Editing a nanobody against a bacterial RNA 2',3'-cyclic phosphodiesterase

Our starting design is a 126-residue nanobody, modelled against a bacterial RNA 2',3'-cyclic phosphodiesterase. Every structure and every change in binding here is computed, not measured.

Target: MRPLKEVRLFFALWPDQDVRNQVFENLKRVNLDLDQCRLVAASNIHLTLHFIGNTSIAEMKCMDVQARLVNADPFKLTLDYSGYFKKPKVLWFGCQAAPQQLFKLQRSLGQRIAQCAYEPESRPYSPHLTVARKVNRAPESTPFDPVHWAVNRFVLVESISISGEVRYEVVNSFPLPGD

Starting nanobody: QVQLQESGGGLVMTGGSLRLSCAVSGRTSSIDSIAWFRQAPGKEREFVSGMIEYIGKTYSADSVKDRFTISRDKTKNTVYLQMNSLKPEDTAVYYCAASTTGDFYSLTDPSSYQYWGQGTQVTVSS

The predicted pose of the binder on its target:
């Protein structure tokens, strides 16, 4: 049996330019040690729903079919919190109290794609939008202007490595039906 | 792609000033950061000053932070390095570089930059 080509995948909420600009206005205020940290590429900021990792093209097609069957309403997401994960040394933006609709979307998608060769994470979902890595010390708290994000779709993203560089490509988009 | 062209190098006396220019062309909307690096003979290329385009934040190496200022003219797609109070140890080839790649990047690491100009010589004499 010949090995199939692998793809590296995740599902995410992918911001438009207006949402990105709101994120960047908050990131501007954070006092980061710029000689030590690694910054997010501007076009790559996102809020992960499910990390899939390496899988086959056949499983990607399975996940595409299953993701199209997700039935969730559009909702408003407000990012209003700046957080820090000490162990991975990650600075992130997120919600003090994330909306129920986000958790419902994440669960519904997880249940659908579990029918493919994917086992959903058993730990509680912690929604976050990573903005910097290798952040050796938690930055001092600064005022956070809320980021207003109208969520009306989610995406399947491929992580592509070319000559040691990593690029994200949105391979499919899944609209949330309105009422 | 991105193309970078430095200009403004030359010979200057200790204590003098010089302004370097980096003309940026091509797919400029894909640039996350632009930075100046320098390389003296027999030494490794070192970070001088950089700008994170999408948040407008700048950072300069400690050795130059009170003397050198990076700035941008958005109307001309040009990035500047204003160098004041020049010292002989500032003598180097100065390079402009742009970062457009990756999931995450380091502002100060040359390996995070995919596009480089040809360089402009700065010589500071006593």
């Amino acid at each position: 049996m010949r090995p199939l080509k692998e793809v590296r995948l995740f599902f995410a909420l992918w911001p438009d330019q207006d949402v990105r600009n709101q994120v960047f206005e908050n990131l501007k205020r954070v006092n980061l040690d710029l000689d030590q940290c690694r910054l997010v590429a501007a076009s790559n900021i996102h809020l992960t729903l499910h990390f899939i990792g390496n899988t086959s093209i056949a499983e990607m097609k399975c996940m595409d079919v299953q993701a199209r069957l997700v039935n969730a309403d559009p909702f408003k997401l407000t990012l209003d919190y700046s957080g820090y994960f000490k162990k991975p040394k990650v600075l992130w933006f997120g919600c003090q109290a994330a909306p129920q609709q986000l958790f419902k979307l994440q669960r519904s998608l997880g249940q659908r794609i579990a029918q493919c060769a994917y086992e959903p994470e058993s730990r509680p979902y912690s929604p976050h939008l990573t903005v910097a890595r290798k952040v050796n010390r938690a930055p001092e708290s600064t005022p956070f202007d809320p980021v207003h994000w109208a969520v009306n779709r989610f995406v399947l993203v491929e992580s592509i490595s070319i000559s040691g560089e990593v690029r994200y490509e949105v391979v499919n988009s899944f609209p949330l039906p309105g009422d | 792609q991105v193309q970078l062209q430095e200009s403004g190098g030359g010979l200057v006396m200790t204590g003098g000033s010089l302004r370097l220019s980096c003309a940026v062309s091509g797919r400029t909307s894909s640039i996350d950061s632009i930075a100046w690096f320098r390389q003296a003979p027999g030494k490794e290329r070192e970070f001088v000053s950089g700008m994170i385009e999408y948040i407008g934040k700048t950072y300069s190496a400690d050795s130059v932070k009170d003397r050198f200022t990076i700035s941008r003219d958005k109307t001309k797609n040009t990035v500047y390095l204003q160098m004041n109070s020049l010292k002989p140890e500032d003598t180097a080839v100065y390079y402009c570089a742009a970062s457009t790649t990756g999931d995450f990047y380091s502002l100060t690491d040359p390996s995070s930059y995919q596009y480089w100009g040809q360089g402009t010589q700065v010589t500071v004499s006593s």

Numbering runs sequentially along each chain, without an antibody scheme. The nanobody's CDR2 lies across the target's helix at Phe24, Leu27 and Lys28 and the loop that follows. CDR3 runs along the target strand from Arg38 to Val40 and reaches Arg133 and Val166, while CDR1 meets the target's Ala41 and Ala42. Each candidate is made from, and compared with, the parent: the best design so far.

1. Does Y105L, in CDR3, show enhanced affinity over the starting design? Prediction: yes, enhanced, and it becomes the parent. Leucine keeps the backbone hydrogen bond to target Leu39 but gives up tyrosine's packing on target Leu39 and Val40. Elsewhere, the binder's Tyr54 and Lys57 gain packing while its Asp32 loses contact. This mixed exchange does not clearly explain the gain.

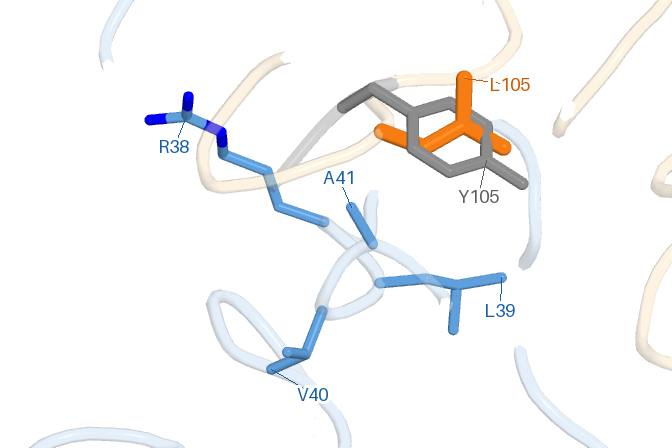
Y105L beside target Arg38 to Ala41, with the old side chain gray, the new one orange and target residues blue. Each close-up shows one of several predicted models, with close polar atoms joined by dashes; a bond that most other predictions lack is treated as absent in the text.

2. Does Y54M, in CDR2, improve recognition of the target? Prediction: no, recognition worsens greatly, and no reliable pose emerges. Tyr54 rests on target Phe24, Ala41 and Ala42 and hydrogen-bonds to the backbone of target Val40. Methionine is hydrophobic but has neither ring nor hydroxyl, so either could be what it lacks.

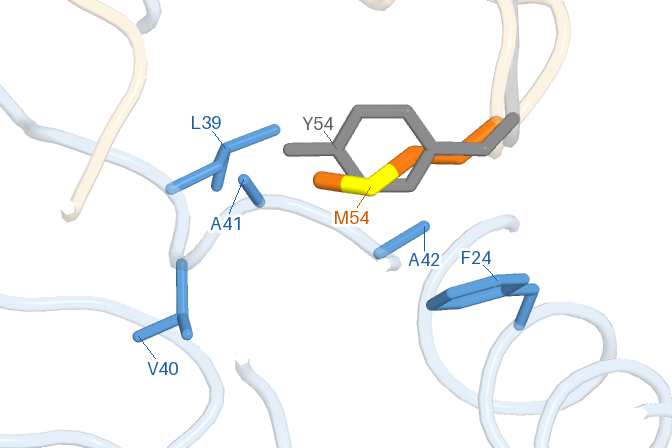
Y54M with target Phe24, Val40, Ala41 and Ala42.

3. Does L105D bind more tightly or more loosely than the parent? Prediction: far more loosely, with the binder's placement uncertain. Leu105 bonds to target Leu39 through its backbone, which aspartate could also do. The likelier trouble is the cost of stripping water from a charge beside a nonpolar patch.

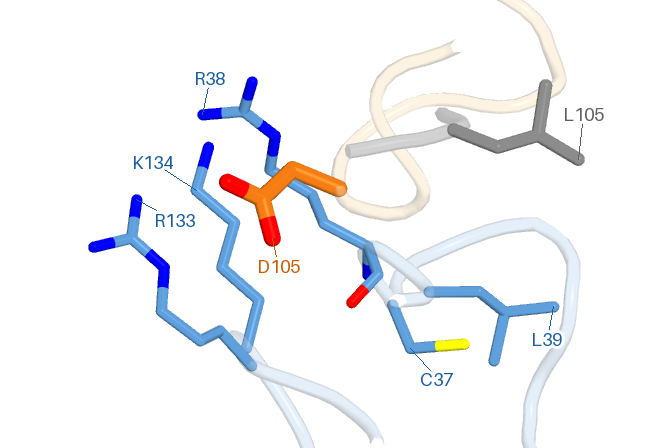
L105D laid onto the parent's pose, near target Arg38, Leu39 and Arg133.

4. Could Y54F boost binding? Prediction: no, it likely reduces binding sharply, and the model cannot settle on a pose. Phenylalanine keeps the ring and removes only the hydroxyl, which points to the bond with target Val40's backbone as important.

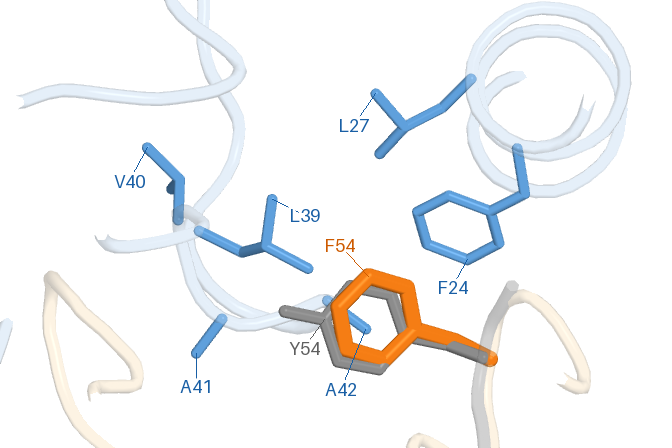
Y54F among target Phe24, Leu27, Val40 and Ala42.

5. What happens to binding if we go with G102R, in CDR3? Prediction: it is roughly unchanged, and the parent stays. The backbone still bonds to target Asn44. The new side chain packs against target Arg167, but brings positive charge close to positive charge, and the binder's Asp103 loses its hydrogen bond to target Tyr168. Gains and costs may cancel.

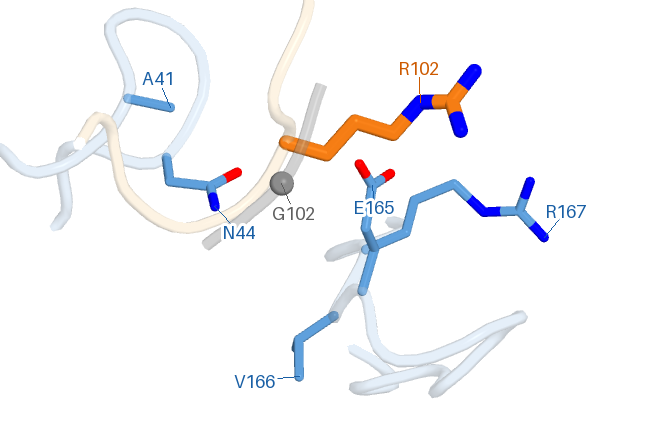
G102R near target Asn44, Val166 and Arg167.

6. If G102W were the only difference from the parent, would binding remain the same? Prediction: no, it would decrease. Like arginine, tryptophan keeps the bond to target Asn44, leans on target Arg167 and costs the binder's Asp103 its bond to target Tyr168. These contacts do not explain why it fares worse; perhaps a rigid ring is harder to accommodate than a flexible chain.

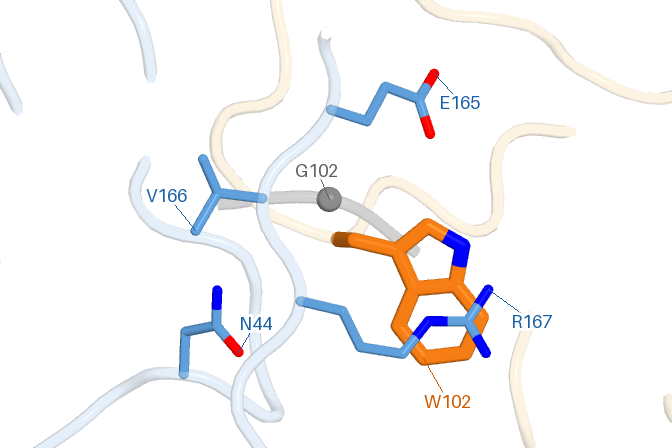
G102W with target Asn44, Glu165, Val166 and Arg167.

7. Does L105F show enhanced affinity over the parent? Prediction: yes, enhanced, and we carry it forward. Phenylalanine keeps the backbone bond to target Leu39 and adds packing on target Leu39, Val40 and Ala41. The binder's Asp32 regains its contacts, and a hydrogen bond to target Arg38 passes from the binder's Ser106 to its Phe104 backbone. With leucine and phenylalanine both ahead of tyrosine and aspartate, this site seems to prefer a wholly nonpolar side chain.

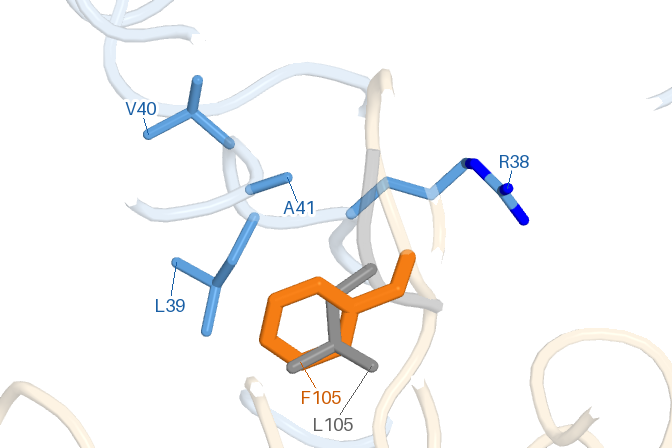
L105F beside target Leu39, Val40 and Ala41.

8. Does S106R, in CDR3, improve recognition of the target? Prediction: no, recognition worsens. Serine only grazes target Cys37 and Arg38. Arginine reaches the backbone of target Asp35, but the binder's Phe104 loses its bond to target Arg38, and the new hydrogen bond apparently fails to compensate.

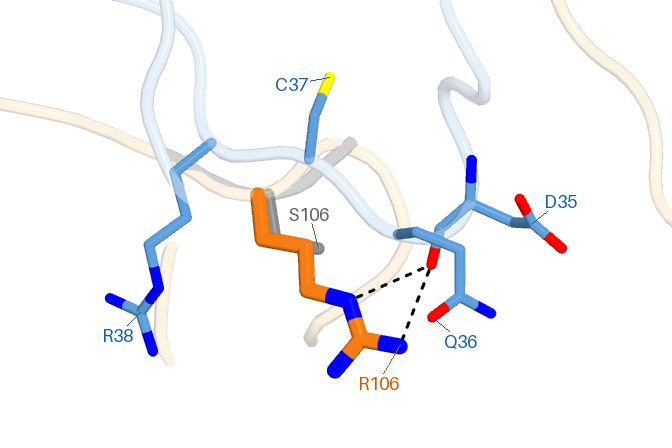
S106R near target Asp35, Cys37 and Arg38.

9. Does D32N, in CDR1, make for tighter or looser binding? Prediction: much looser, without a trustworthy pose. Asp32 touches target Ala41 and hydrogen-bonds to the backbone of target Ala42. Asparagine has nearly the same shape and can also accept a hydrogen bond, so these contacts leave the size of the drop unexplained.

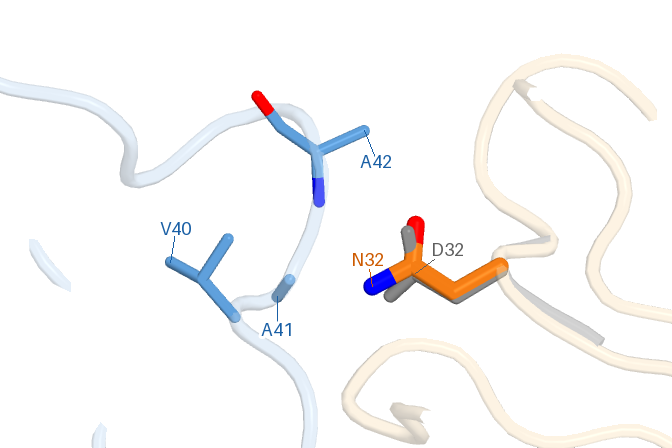
D32N laid onto the parent's pose, beside target Val40, Ala41 and Ala42.

10. Could I55L+G102P+F104L+L107R, spanning CDR2 and CDR3, strengthen binding? Prediction: no, it likely weakens it greatly, and no dependable complex is found. Leucine reshapes the side chain facing the target's Phe24 helix, and proline removes the backbone NH where Gly102 pairs with target Val166. Phe104 loses the ring that spreads from target Arg38 to Arg133, and arginine puts a charge near target Leu34. We cannot apportion the blame.

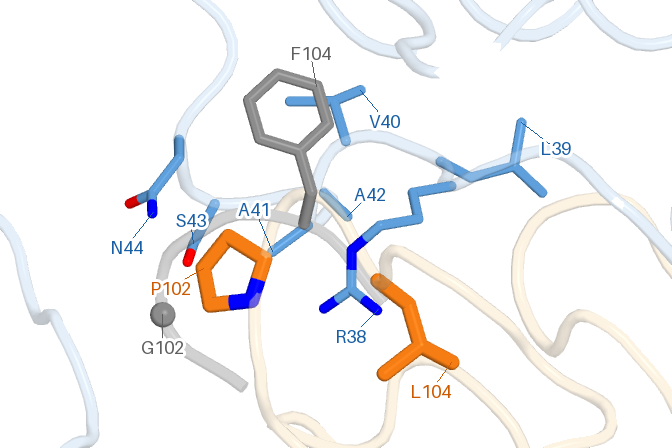
F104L and G102P laid onto the parent's pose, along target Arg38 to Asn44.

11. What happens to binding with Y54N? Prediction: it gets far weaker. Asparagine still touches target Phe24 and Ala42, but the bond to target Val40's backbone is gone, and the binder's Phe104 and Phe105 each lose some contact. Being polar is apparently not enough; asparagine is probably too short to reach where the hydroxyl does.

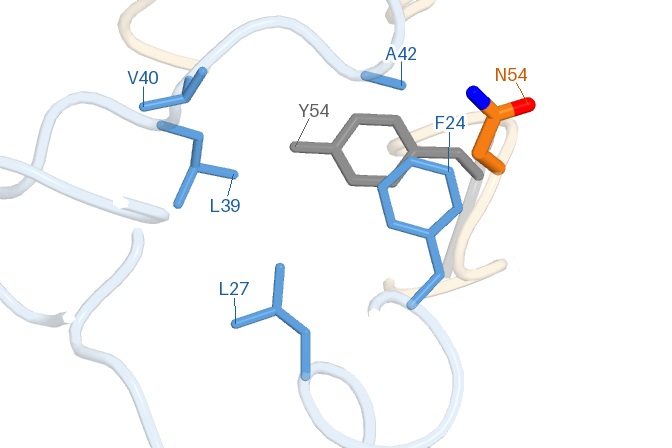
Y54N with target Phe24, Val40 and Ala42.

12. With I55L alone, would binding stay the same? Prediction: no, it would fall steeply, leaving the pose in doubt. Ile55 fits against Phe24, Leu27 and Lys28 on the target helix. Leucine is the same size but branches farther out, so shape seems to matter here. This edit alone could account for the result of candidate 10.

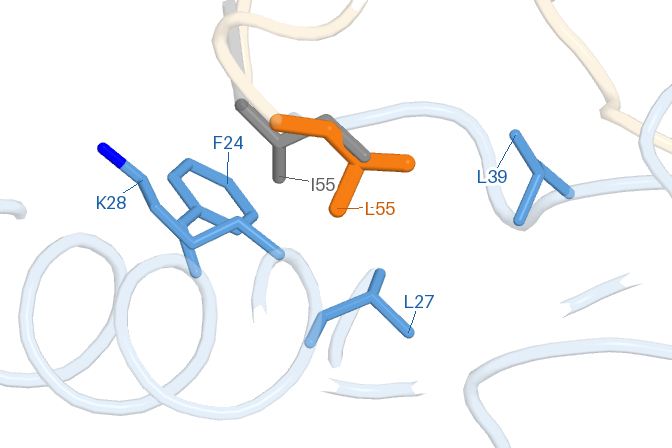
I55L laid onto the parent's pose, against target Phe24, Leu27 and Lys28.

13. Does I52T+Y54E+T101N+F104L show enhanced affinity? Prediction: no, it is greatly diminished, with no convincing placement. In CDR2, threonine shrinks the nonpolar side chain resting on target Leu34 and Leu39, and glutamate replaces the tyrosine that bonds to target Val40. In CDR3, Thr101 only brushes the target, while Phe104 packs broadly. Earlier results make Y54E a suspect, but it is not isolated.

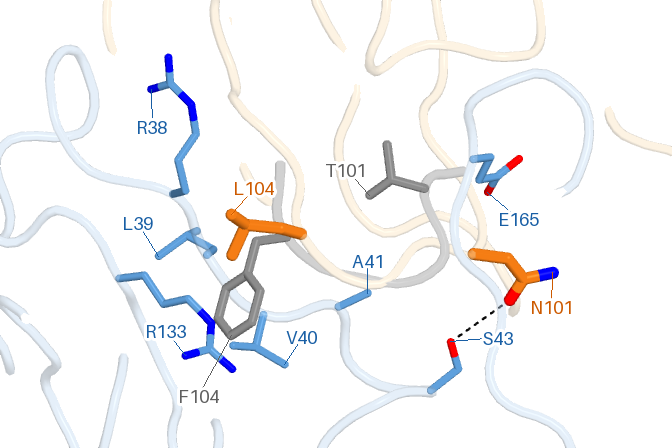
F104L and T101N near target Arg38, Ala41, Arg133 and Glu165.

14. Does Y59R, in CDR2, improve recognition? Prediction: no, recognition worsens. Arginine keeps tyrosine's packing on target Leu34 and Asp35 and adds a salt bridge to that aspartate. The binder's Asp103 gains a backbone bond to target Val166, but its Phe104, Phe105 and Thr108 all lose contacts. The salt bridge may be worth less than the disturbance to CDR3.

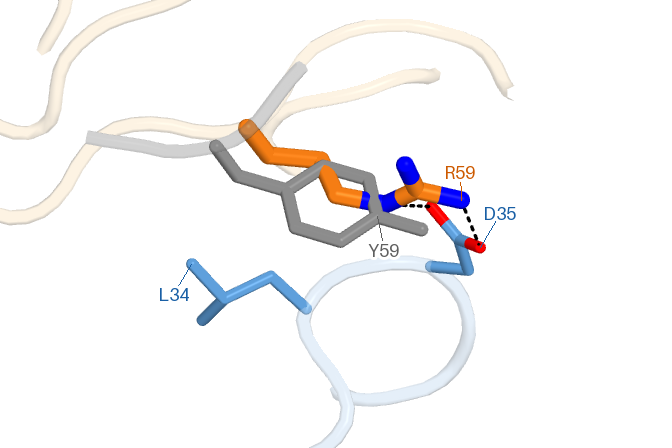
Y59R beside target Leu34 and Asp35.

15. Does Y54F bind more tightly or more loosely now that the parent carries Phe105? Prediction: far more loosely. This time a pose is available: the ring still sits on target Phe24 and Ala42, and only the hydrogen bond to target Val40 disappears. That is our clearest sign that the hydroxyl matters.

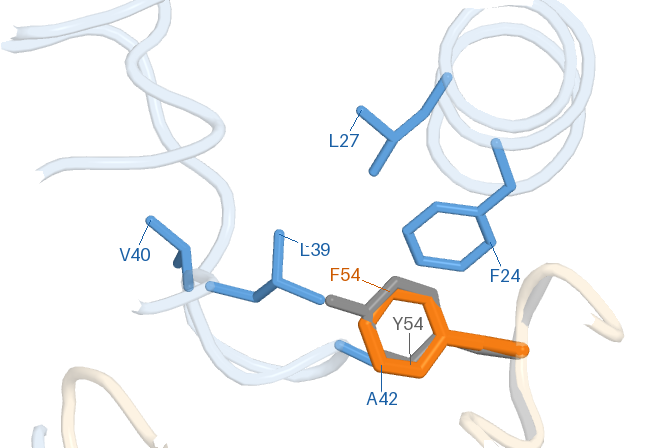
Y54F near target Phe24, Leu39, Val40 and Ala42.

16. Could K57L, in CDR2, boost binding? Prediction: no, it likely cuts binding severely, and the pose becomes unreliable. Lys57 lies against target Lys28 and hydrogen-bonds to the backbones of target Lys28 and Val30. Its amine plausibly caps carbonyls at the end of the helix, which leucine cannot do.

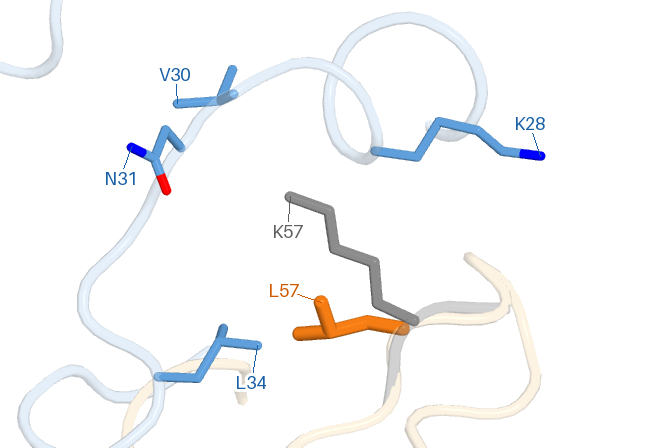
K57L laid onto the parent's pose, near target Lys28, Val30 and Leu34.

17. What happens if we go with Y54N+K57H+F105Y+S106K? Prediction: binding gets much weaker, with no credible pose. Y54N is already very costly alone. Histidine may lack lysine's reach to the target's Lys28 and Val30 backbones, tyrosine restores a hydroxyl near target Leu39, and lysine adds positive charge near target Arg38. Their separate effects remain unknown.

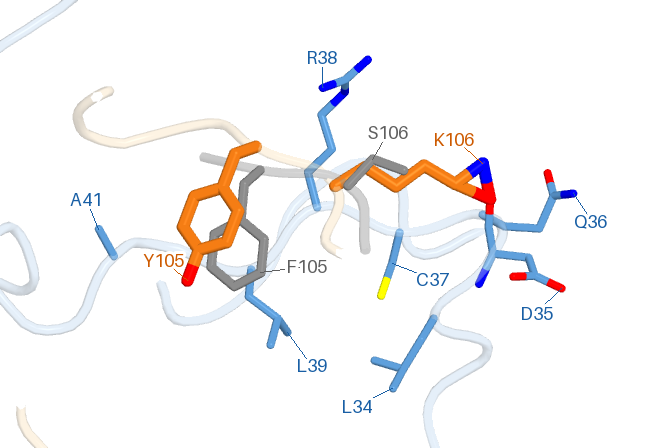
F105Y and S106K near target Asp35, Arg38, Leu39 and Ala41.

18. With D32N+D103E+F104E+Q114N, in CDR1 and CDR3, would binding remain the same? Prediction: no, it would increase, and this candidate replaces the parent. Glu104 trades phenylalanine's broad packing for salt bridges to target Arg38 and Arg133. Glu103 keeps the backbone bond to target Ala41 and adds hydrogen bonds to target Asn44 and Tyr168. Asn114 bonds to target Glu165, which glutamine scarcely reached. Asn32 keeps aspartate's contacts, although D32N alone fares very badly, so context evidently matters. Charge pairing is an attractive explanation, but no single edit can be credited.

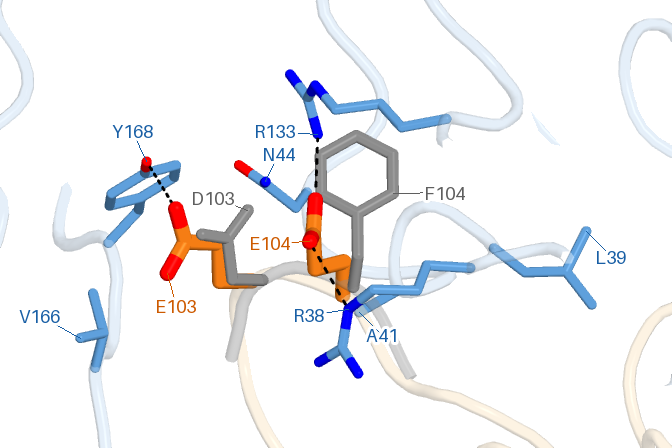
F104E and D103E with target Arg38, Asn44, Arg133, Val166 and Tyr168.

The best design overall is candidate 18, which differs from the start by D32N+D103E+F104E+Y105F+Q114N. It is predicted to bind far better than the starting design, and its interface is modelled with confidence.

Final nanobody: QVQLQESGGGLVMTGGSLRLSCAVSGRTSSINSIAWFRQAPGKEREFVSGMIEYIGKTYSADSVKDRFTISRDKTKNTVYLQMNSLKPEDTAVYYCAASTTGEEFSLTDPSSYNYWGQGTQVTVSS

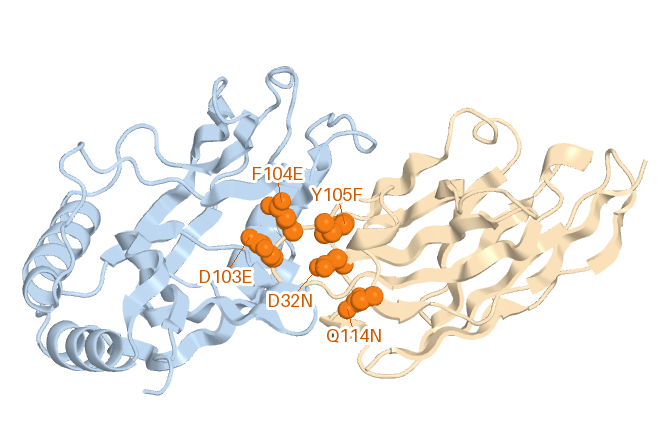
The final complex, with the target pale blue, the binder pale orange and side chains that differ from the start as orange spheres.

So what does this target want from a binder? In CDR2, the predictions favor keeping Tyr54, with a ring for target Phe24 and a hydroxyl for the backbone of target Val40. They favor the branching of Ile55 against the target helix and the long amine-tipped Lys57 at its end. The binder's Ile52 and Tyr59 cover target Leu34, though Ile52 is never tested alone.

In CDR3, they favor backbone pairing with target Leu39, Ala41 and Val166, and a nonpolar side chain at 105, with phenylalanine the best tried. Glutamates at 103 and 104, facing target Tyr168 and the Arg38 and Arg133 pair, are favored as a set with Asn32 and Asn114. Glycine suffices at 102.

The predictions argue against aspartate at binder position 105, tryptophan at 102, arginine at 59 or 106, and D32N on its own. They also caution against trusting a conservative swap: removing a hydroxyl at 54 or moving a branch at 55 is enough for a large predicted loss.